Client: A tryptophan on one of the strands stands out at the site on my target, an ArnR1-like winged helix-turn-helix domain-containing protein from Nitrososphaerota. My binder is a nanobody, numbered sequentially along its chain.

The target sequence is: MDLIEESTKILSAALEGASRARIAALQQHLKHNEIEWLLKMLVDRKLLEMDSTSSSAYYWTTVNGVKLLEIRFNMERMLQAQKSLV

The starting nanobody is: QVQLVESGGGSVQPGESLRLSCQASGRDFSRYSMAWYRQAPGKQRELVARITVRGNPFYGDSAWGRFTISRDNTRNTVYLQMTSLNVEDTAVYYCNGELKDRANDDVTTEYWGRGTQVTVSS

A model of the two together, with the target as the first chain:
Amino acid sequence: MDLIEESTKILSAALEGASRARIAALQQHLKHNEIEWLLKMLVDRKLLEMDSTSSSAYYWTTVNGVKLLEIRFNMERMLQAQKSLV
Amino acid sequence: QVQLVESGGGSVQPGESLRLSCQASGRDFSRYSMAWYRQAPGKQRELVARITVRGNPFYGDSAWGRFTISRDNTRNTVYLQMTSLNVEDTAVYYCNGELKDRANDDVTTEYWGRGTQVTVSS
Repeated sequence: MDLIEESTKILSAALEGASRARIAALQQHLKHNEIEWLLKMLVDRKLLEMDSTSSSAYYWTTVNGVKLLEIRFNMERMLQAQKSLV
Repeated sequence: QVQLVESGGGSVQPGESLRLSCQASGRDFSRYSMAWYRQAPGKQRELVARITVRGNPFYGDSAWGRFTISRDNTRNTVYLQMTSLNVEDTAVYYCNGELKDRANDDVTTEYWGRGTQVTVSS
């Protein structure tokens, strides 16, 4: 499991809010316990937050999660641009 | 349902700044994820910036470091502050709003403005 890649997918999906079912559907290649571990890790690191006001778990990417996404995208852009310029 | 009207477009020289505004009419603006897209002639429409329901911004590659998205839920308005404009920024800029139904999170309703032209030429 590529931790950064899978975390990026979850954080992107939850930018507009996402149910656990929605997140699981986007990560069908992962086992249930792997998805559960990722969600807990992201919440513990304050990159994702769980909204407990509904009967099912609903998640939102935090300000810190957005910053991580922006760093990841900027790194990819810089690496691709550097390859182009060489 | 919402109606979106962009303003603030125009012609500028390279290096100059513009501020685009998108006024939303209708209910529940604070529940919408808002975005700016742009489309240059012969190109695909691309995301410029998005601001989430909770006010968290993120930016496409073309906007990074130069553009700032913000929202004012009391005025039902989203803004795009553009700085250091260059010729490649010439495009029609579209306001976008998305409303997600939390009871059925597979359903998203999109709304689009008619666009505002931004032209950067020397």

Consultant: The structures and the changes in binding all come from computation, with no measurement to confirm them. Each trial is compared with the template, meaning the best design so far. At first that is your starting nanobody, which the prediction cannot place on the target with confidence.

Client: Then S33, in the binder's CDR1, has no known contacts. I need a binder at least as good as the template. Does S33D clear that bar?

Consultant: No, its predicted binding falls short. The variant has no reliable placement either, so contacts cannot explain the drop.

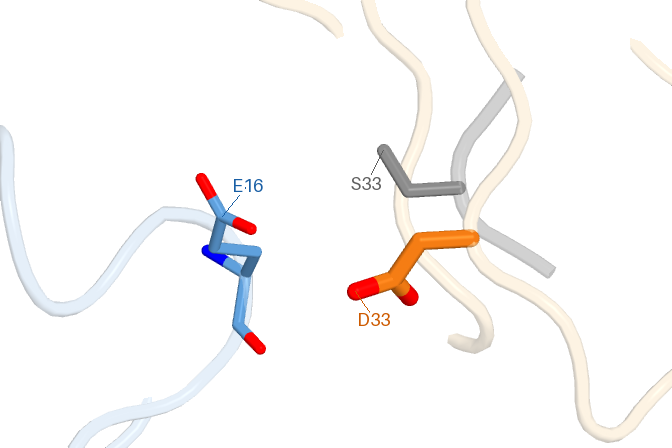
S33D near the target's E16, with the old side chain in gray, the new one in orange and target residues in blue. The close-ups each come from a single predicted structure, whose polar contacts are dashed; a bond that most other predictions lack is treated as absent in the text.

Client: D106, in CDR3, also has no established partner. Suppose D106Y were introduced. What would happen to binding?

Consultant: Probably little change at all. Trading the acid for an aromatic ring leaves the modelled complex unsettled, and the template stays as it is.

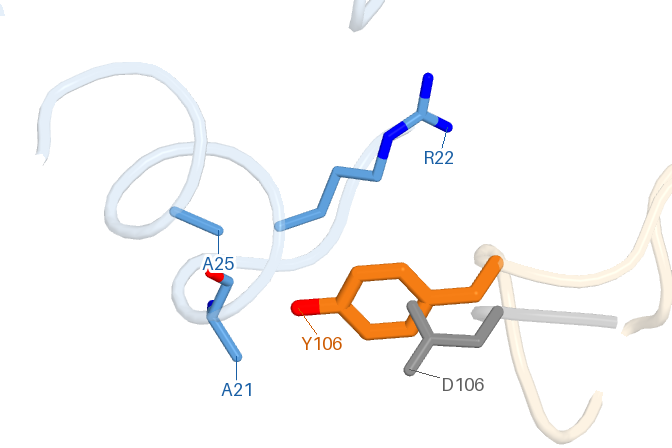
D106Y with the target's A21, R22 and A25.

Client: T52 is in CDR2, again without dependable contacts. Does binding survive T52F intact?

Consultant: Yes, and it is predicted to improve. The nanobody now has a credible pose, with F52 lying against the target's L15, E16 and V66. The ring probably anchors the loop by covering nonpolar surface that a small threonine cannot. T52F enters the template.

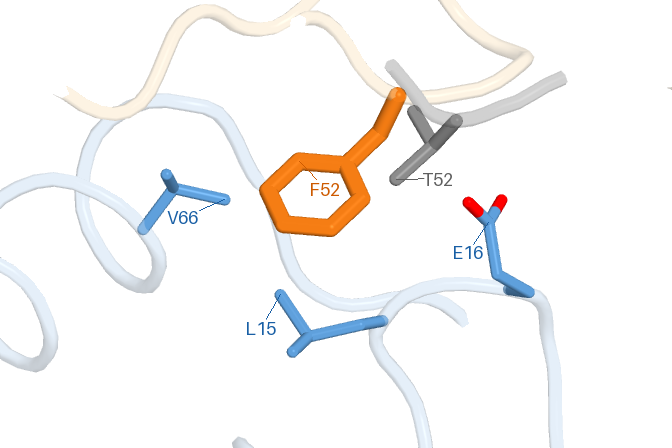
T52F with the target's L15, E16 and V66.

Client: In that pose the binder's F58 rests on V66, L69, E70 and F73 of a target helix. Up, down, or flat: binding after F58T?

Consultant: Far down, by prediction, and the pose becomes uncertain. Threonine is likely too small and polar to cover that largely hydrophobic face.

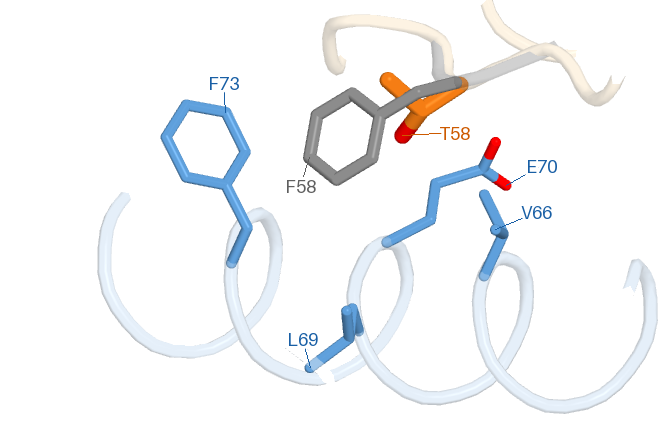
F58T laid onto the earlier design's pose, with the target's V66, L69, E70 and F73.

Client: Its neighbor P57 only grazes the target's V66 and E70. So if I introduce P57F, does binding go down?

Consultant: Yes, predicted binding drops steeply, and no convincing pose remains. Such light contacts do not explain that. Proline restricts the backbone, so it may be holding CDR2 in a useful shape.

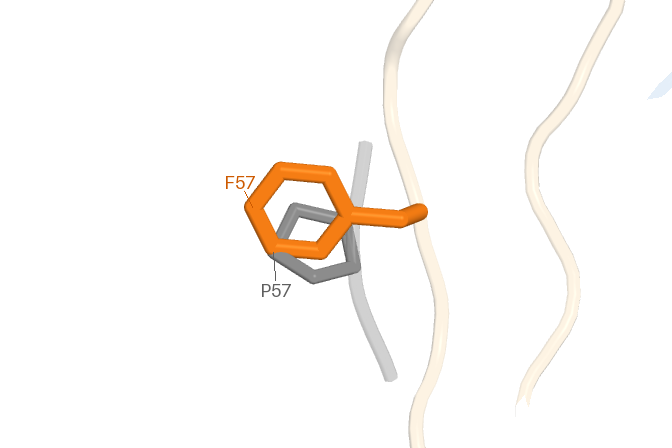
P57F, with no target residue close enough to be drawn.

Client: The binder's V53 lies against the target's E16 and hydrogen-bonds to it through the backbone. Is V53T at least as good as the template?

Consultant: Yes, it surpasses it by a wide predicted margin. T53 keeps those contacts and adds a side-chain hydrogen bond to E16, while the binder's R102 settles against the target's W60. Threonine has nearly the shape of valine, so it probably fits the same space while offering the carboxylate a hydroxyl. The template is now T52F/V53T.

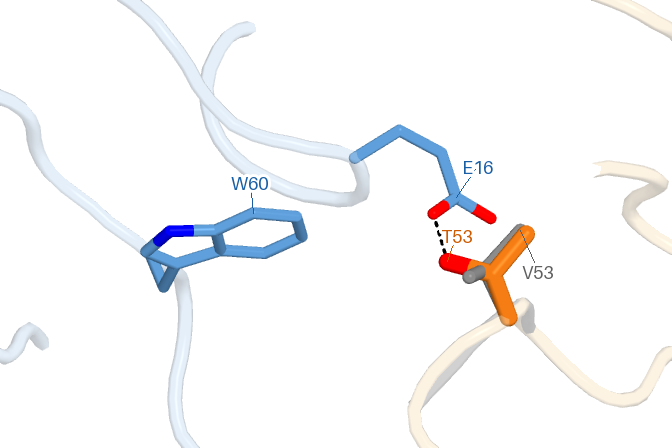
V53T with the target's E16 and W60.

Client: In this template, the binder's S33 just brushes the target's E16. What would S33H do to binding?

Consultant: It would probably weaken a great deal, and the model no longer settles on a pose. The imidazole ring may be too bulky for the space beside E16.

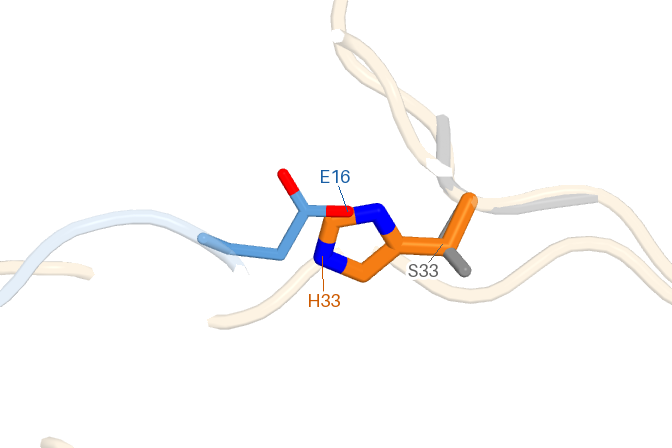
S33H laid onto the earlier design's pose, with the target's E16.

Client: N56, in CDR2, sits against the target's V63. Does binding come through N56F intact?

Consultant: No, it weakens sharply in the prediction. F56 reaches the target's T62, V63 and V66, so the wider contact does not account for the loss. Perhaps a large, rigid ring fits there only at some cost to the surrounding loop.

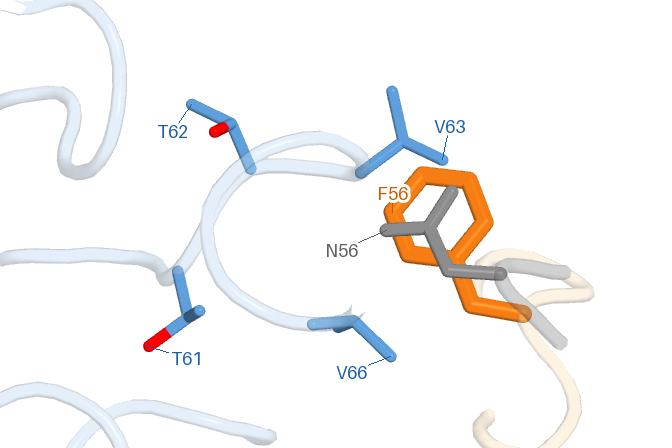
N56F with the target's T61, T62, V63 and V66.

Client: The binder's Y59 makes backbone hydrogen bonds to the target's E70 and N74. Is binding up, down, or flat after Y59D?

Consultant: Down, as modelled. The backbone bonds persist, but D59 puts a negative charge close to E70. The binder's D61 loses its backbone hydrogen bond to the target's N74 and its salt bridge with R77, and R102 leaves W60. Repulsion plausibly contributes, though removing the tyrosine may carry its own cost.

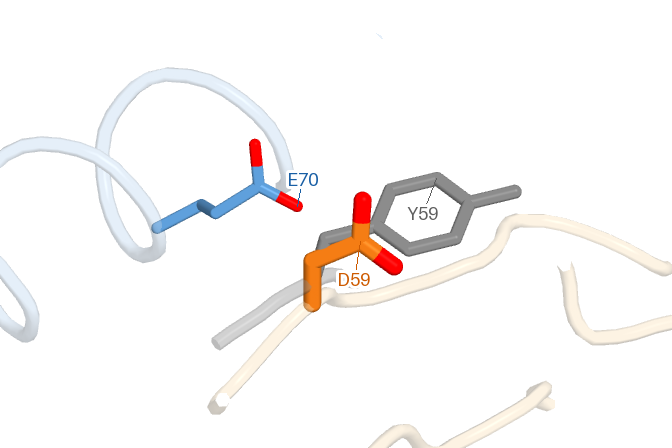
Y59D with the target's E70.

Client: Back to F58, on the target's V66, L69, E70 and F73. If I introduce F58V, does binding drop?

Consultant: Yes, the computed drop is large, and the placement becomes unreliable. Valine is nonpolar but short, which suggests that this position needs reach as well as hydrophobicity.

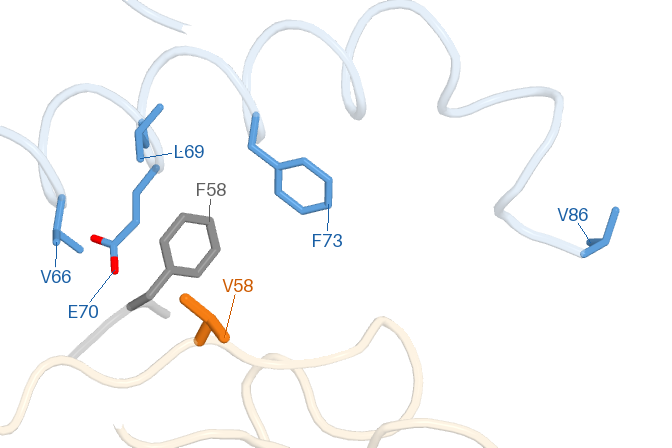
F58V with the target's V66, L69, E70, F73 and V86.

Client: Y59 meets the target's E70 and N74 through its backbone. Does Y59L clear the bar the template sets?

Consultant: No, it is predicted to fall short. L59 retains the backbone bonds and leans on E70, while the binder's D61 and W64 gain packing against the target's R77 and N74, respectively. The contacts offer no explanation, but a loss with an uncharged replacement hints that the tyrosine itself matters.

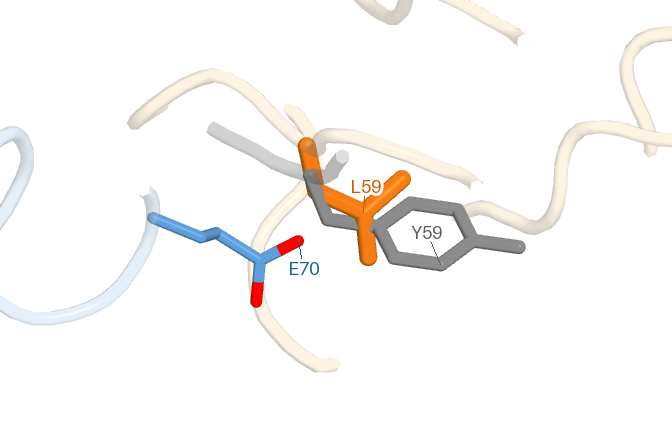
Y59L with the target's E70.

Client: T53 packs against the target's E16 and hydrogen-bonds to it by both backbone and side chain. Suppose it became asparagine, T53N. What happens to binding?

Consultant: It would likely be much weaker. N53 still touches E16, but the hydrogen bonds to it are gone, as is the contact of R102 with W60. A new bond from the binder's N56 to the backbone of the target's T61 does not compensate. Polarity alone seems insufficient, and the branched shape shared by valine and threonine may position the backbone.

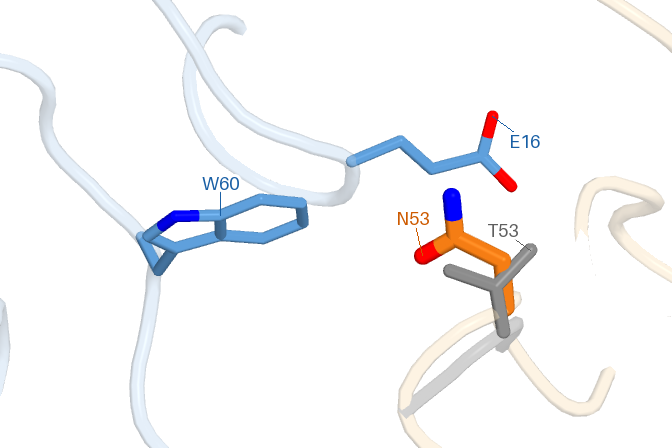
T53N with the target's E16 and W60.

Client: F52 covers the target's L15, E16 and V66. With T53 in place, does binding survive the reversion F52T?

Consultant: No, it is expected to weaken. T52 only skims L15 and E16 and misses V66. The binder's S33 moves against E16, but its D106 loses a salt bridge with the target's R22. The ring's coverage apparently still helps when T53 is present.

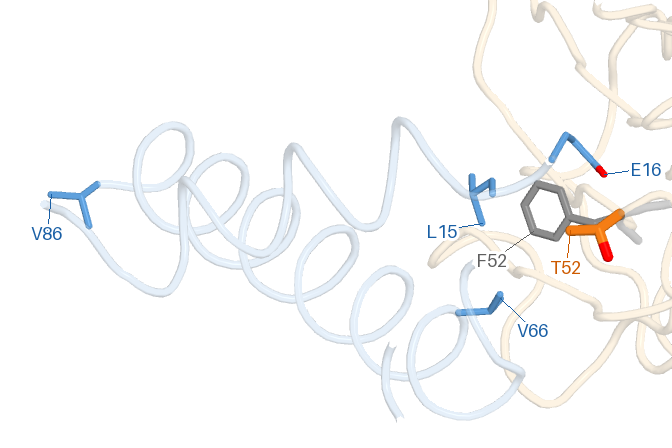
F52T with the target's L15, E16, V66 and V86.

Client: F58W puts a larger ring where F58 meets the target's V66, L69, E70 and F73. Up, down, or flat?

Consultant: Down, and by a lot in the prediction. W58 keeps L69, E70 and F73 but loses V66, and the pose shifts. The binder's S33 gains packing and a hydrogen bond with E16, but Y59 loses its backbone bonds to E70 and N74, and framework residue E46 loses its salt bridge with the target's R77. The indole probably cannot fit without displacing the nanobody.

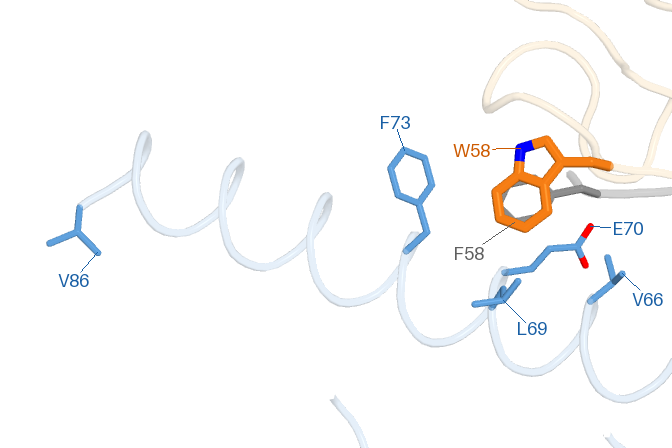
F58W with the target's V66, L69, E70, F73 and V86.

Client: Y59K places a positive charge where Y59 bonds through its backbone to the target's E70 and N74. Does binding go down?

Consultant: Yes, predicted binding drops. The backbone bonds remain, but K59 forms no salt bridge with E70, and R102 comes off W60. Acidic, aliphatic and basic replacements all lose ground, so the tyrosine may support the binder's own local structure. That is an inference the interface contacts cannot settle.

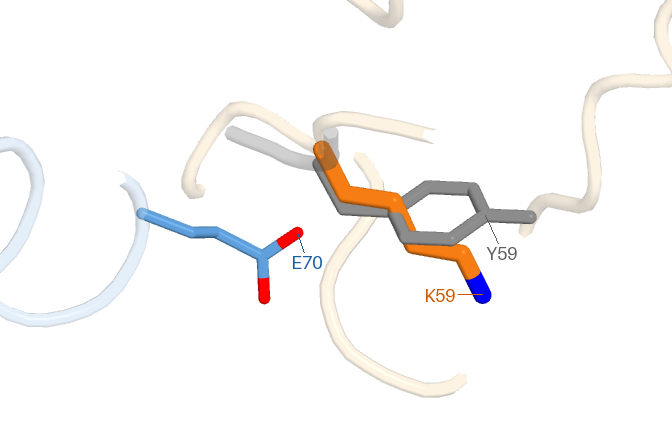
Y59K with the target's E70.

Client: S33 has only that faint contact with the target's E16. Does S33L match the template or better it?

Consultant: No, it falls far short in the prediction. L33 presses against E16 and Y59 gains packing on E70, while R102 loses W60. Aspartate, histidine and leucine differ in chemistry but are all larger than serine, so limited room is a plausible common cause.

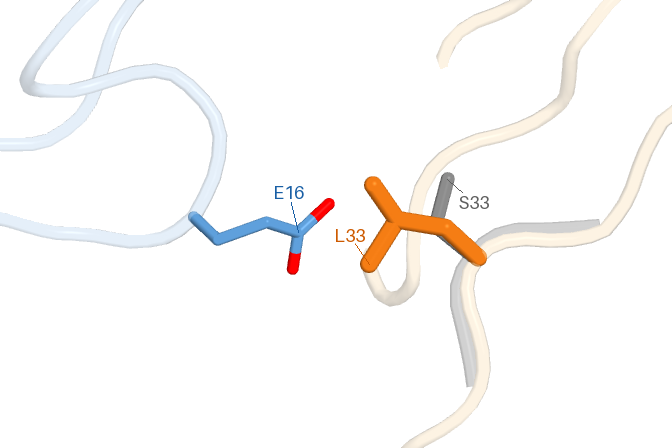
S33L with the target's E16.

Client: Suppose F58Y added just a hydroxyl to the ring that sits on the target's V66, L69, E70 and F73. What would binding do?

Consultant: It would probably weaken greatly. Like tryptophan, Y58 holds on to L69, E70 and F73 but gives up V66. D61 gains packing on R77, yet the salt bridge from E46 to R77 and the contact of R102 with W60 disappear. The site seems to have no comfortable place for the extra polar group.

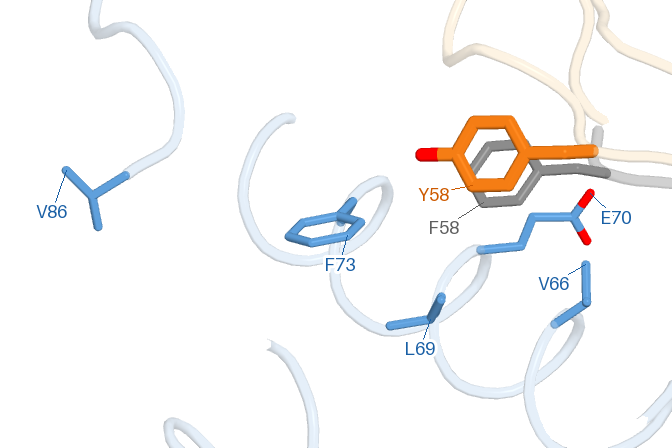
F58Y with the target's V66, L69, E70, F73 and V86.

Client: And F58P, in place of those same contacts with the target's helix? Does binding stay intact?

Consultant: No, it is predicted to be far weaker, with no trustworthy pose. Proline removes the aromatic surface and, directly after P57, may also distort the backbone leading into Y59.

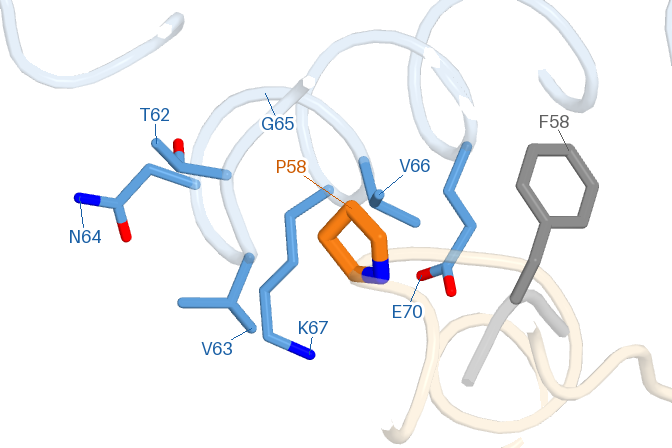
F58P laid onto the earlier design's pose, with target residues including V63, V66, K67 and E70.

Client: The binder's N56 rests on the target's V63. After N56I, is binding up, down, or flat?

Consultant: Up, according to the prediction. I56 packs against both V63 and V66, although R102 loses its contact with W60. A compact, branched hydrocarbon probably suits these valines better than a polar amide, without the bulk of phenylalanine. N56I joins the template.

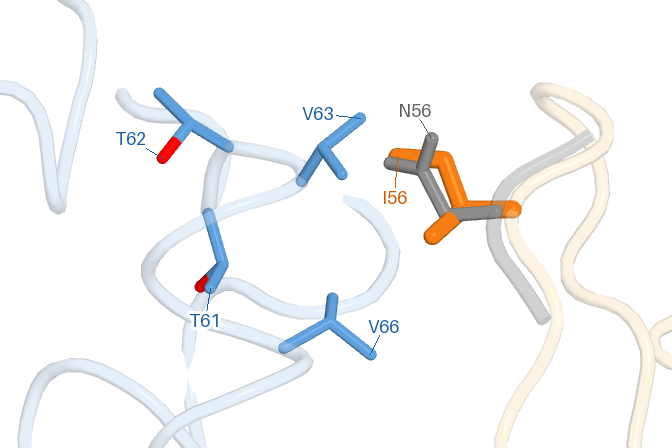
N56I with the target's T61, T62, V63 and V66.

Client: Which design comes out best overall?

Consultant: T52F/V53T/N56I, which has a confidently modelled interface and far better predicted binding than the start.

Its sequence is: QVQLVESGGGSVQPGESLRLSCQASGRDFSRYSMAWYRQAPGKQRELVARIFTRGIPFYGDSAWGRFTISRDNTRNTVYLQMTSLNVEDTAVYYCNGELKDRANDDVTTEYWGRGTQVTVSS

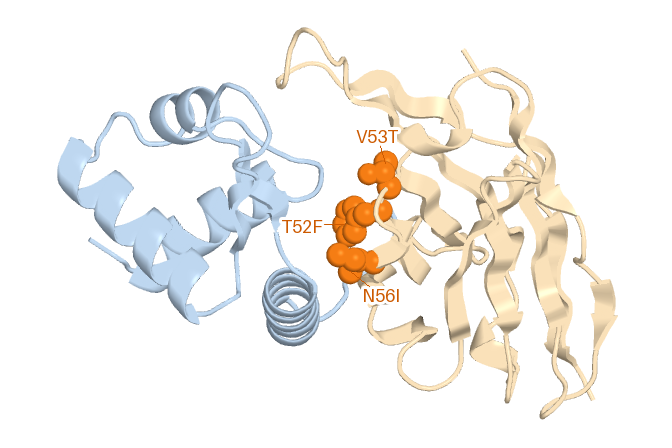
The whole final complex, with the target in pale blue, the binder in pale orange and the side chains that differ from the start as orange spheres.

Client: So what does this target want from a binder?

Consultant: The predictions favor a CDR2 that fits closely over the nonpolar surface around the target's V66. They want phenylalanine at binder position 58, spanning V66, L69, E70 and F73, and another at 52, covering L15, E16 and V66. At 56 they favor a medium-sized hydrophobic residue, isoleucine, against V63 and V66. At 53 they favor threonine, which hydrogen-bonds to E16 by backbone and hydroxyl. P57, a small S33, and Y59 with its backbone bonds to E70 and N74 are best retained.

Other modelled contacts surround that core, though the trials do not establish their individual worth. The binder's E46 and D61 pair with the target's R77, R54 with E49, and D106 with R22. L47 packs on the target's F73, R54 on W60 and D105 on R22, and K100 hydrogen-bonds to the backbone of G17. The contact between R102 and W60 appears dispensable, since the best design lacks it.

The predictions argue against added bulk at 33, phenylalanine at 56 or 57, asparagine at 53, an acid beside the target's E70, and anything smaller, larger or more polar than phenylalanine at 58. Extra contacts alone are a poor guide, because on this surface the predictions favor side chains of the right size and shape.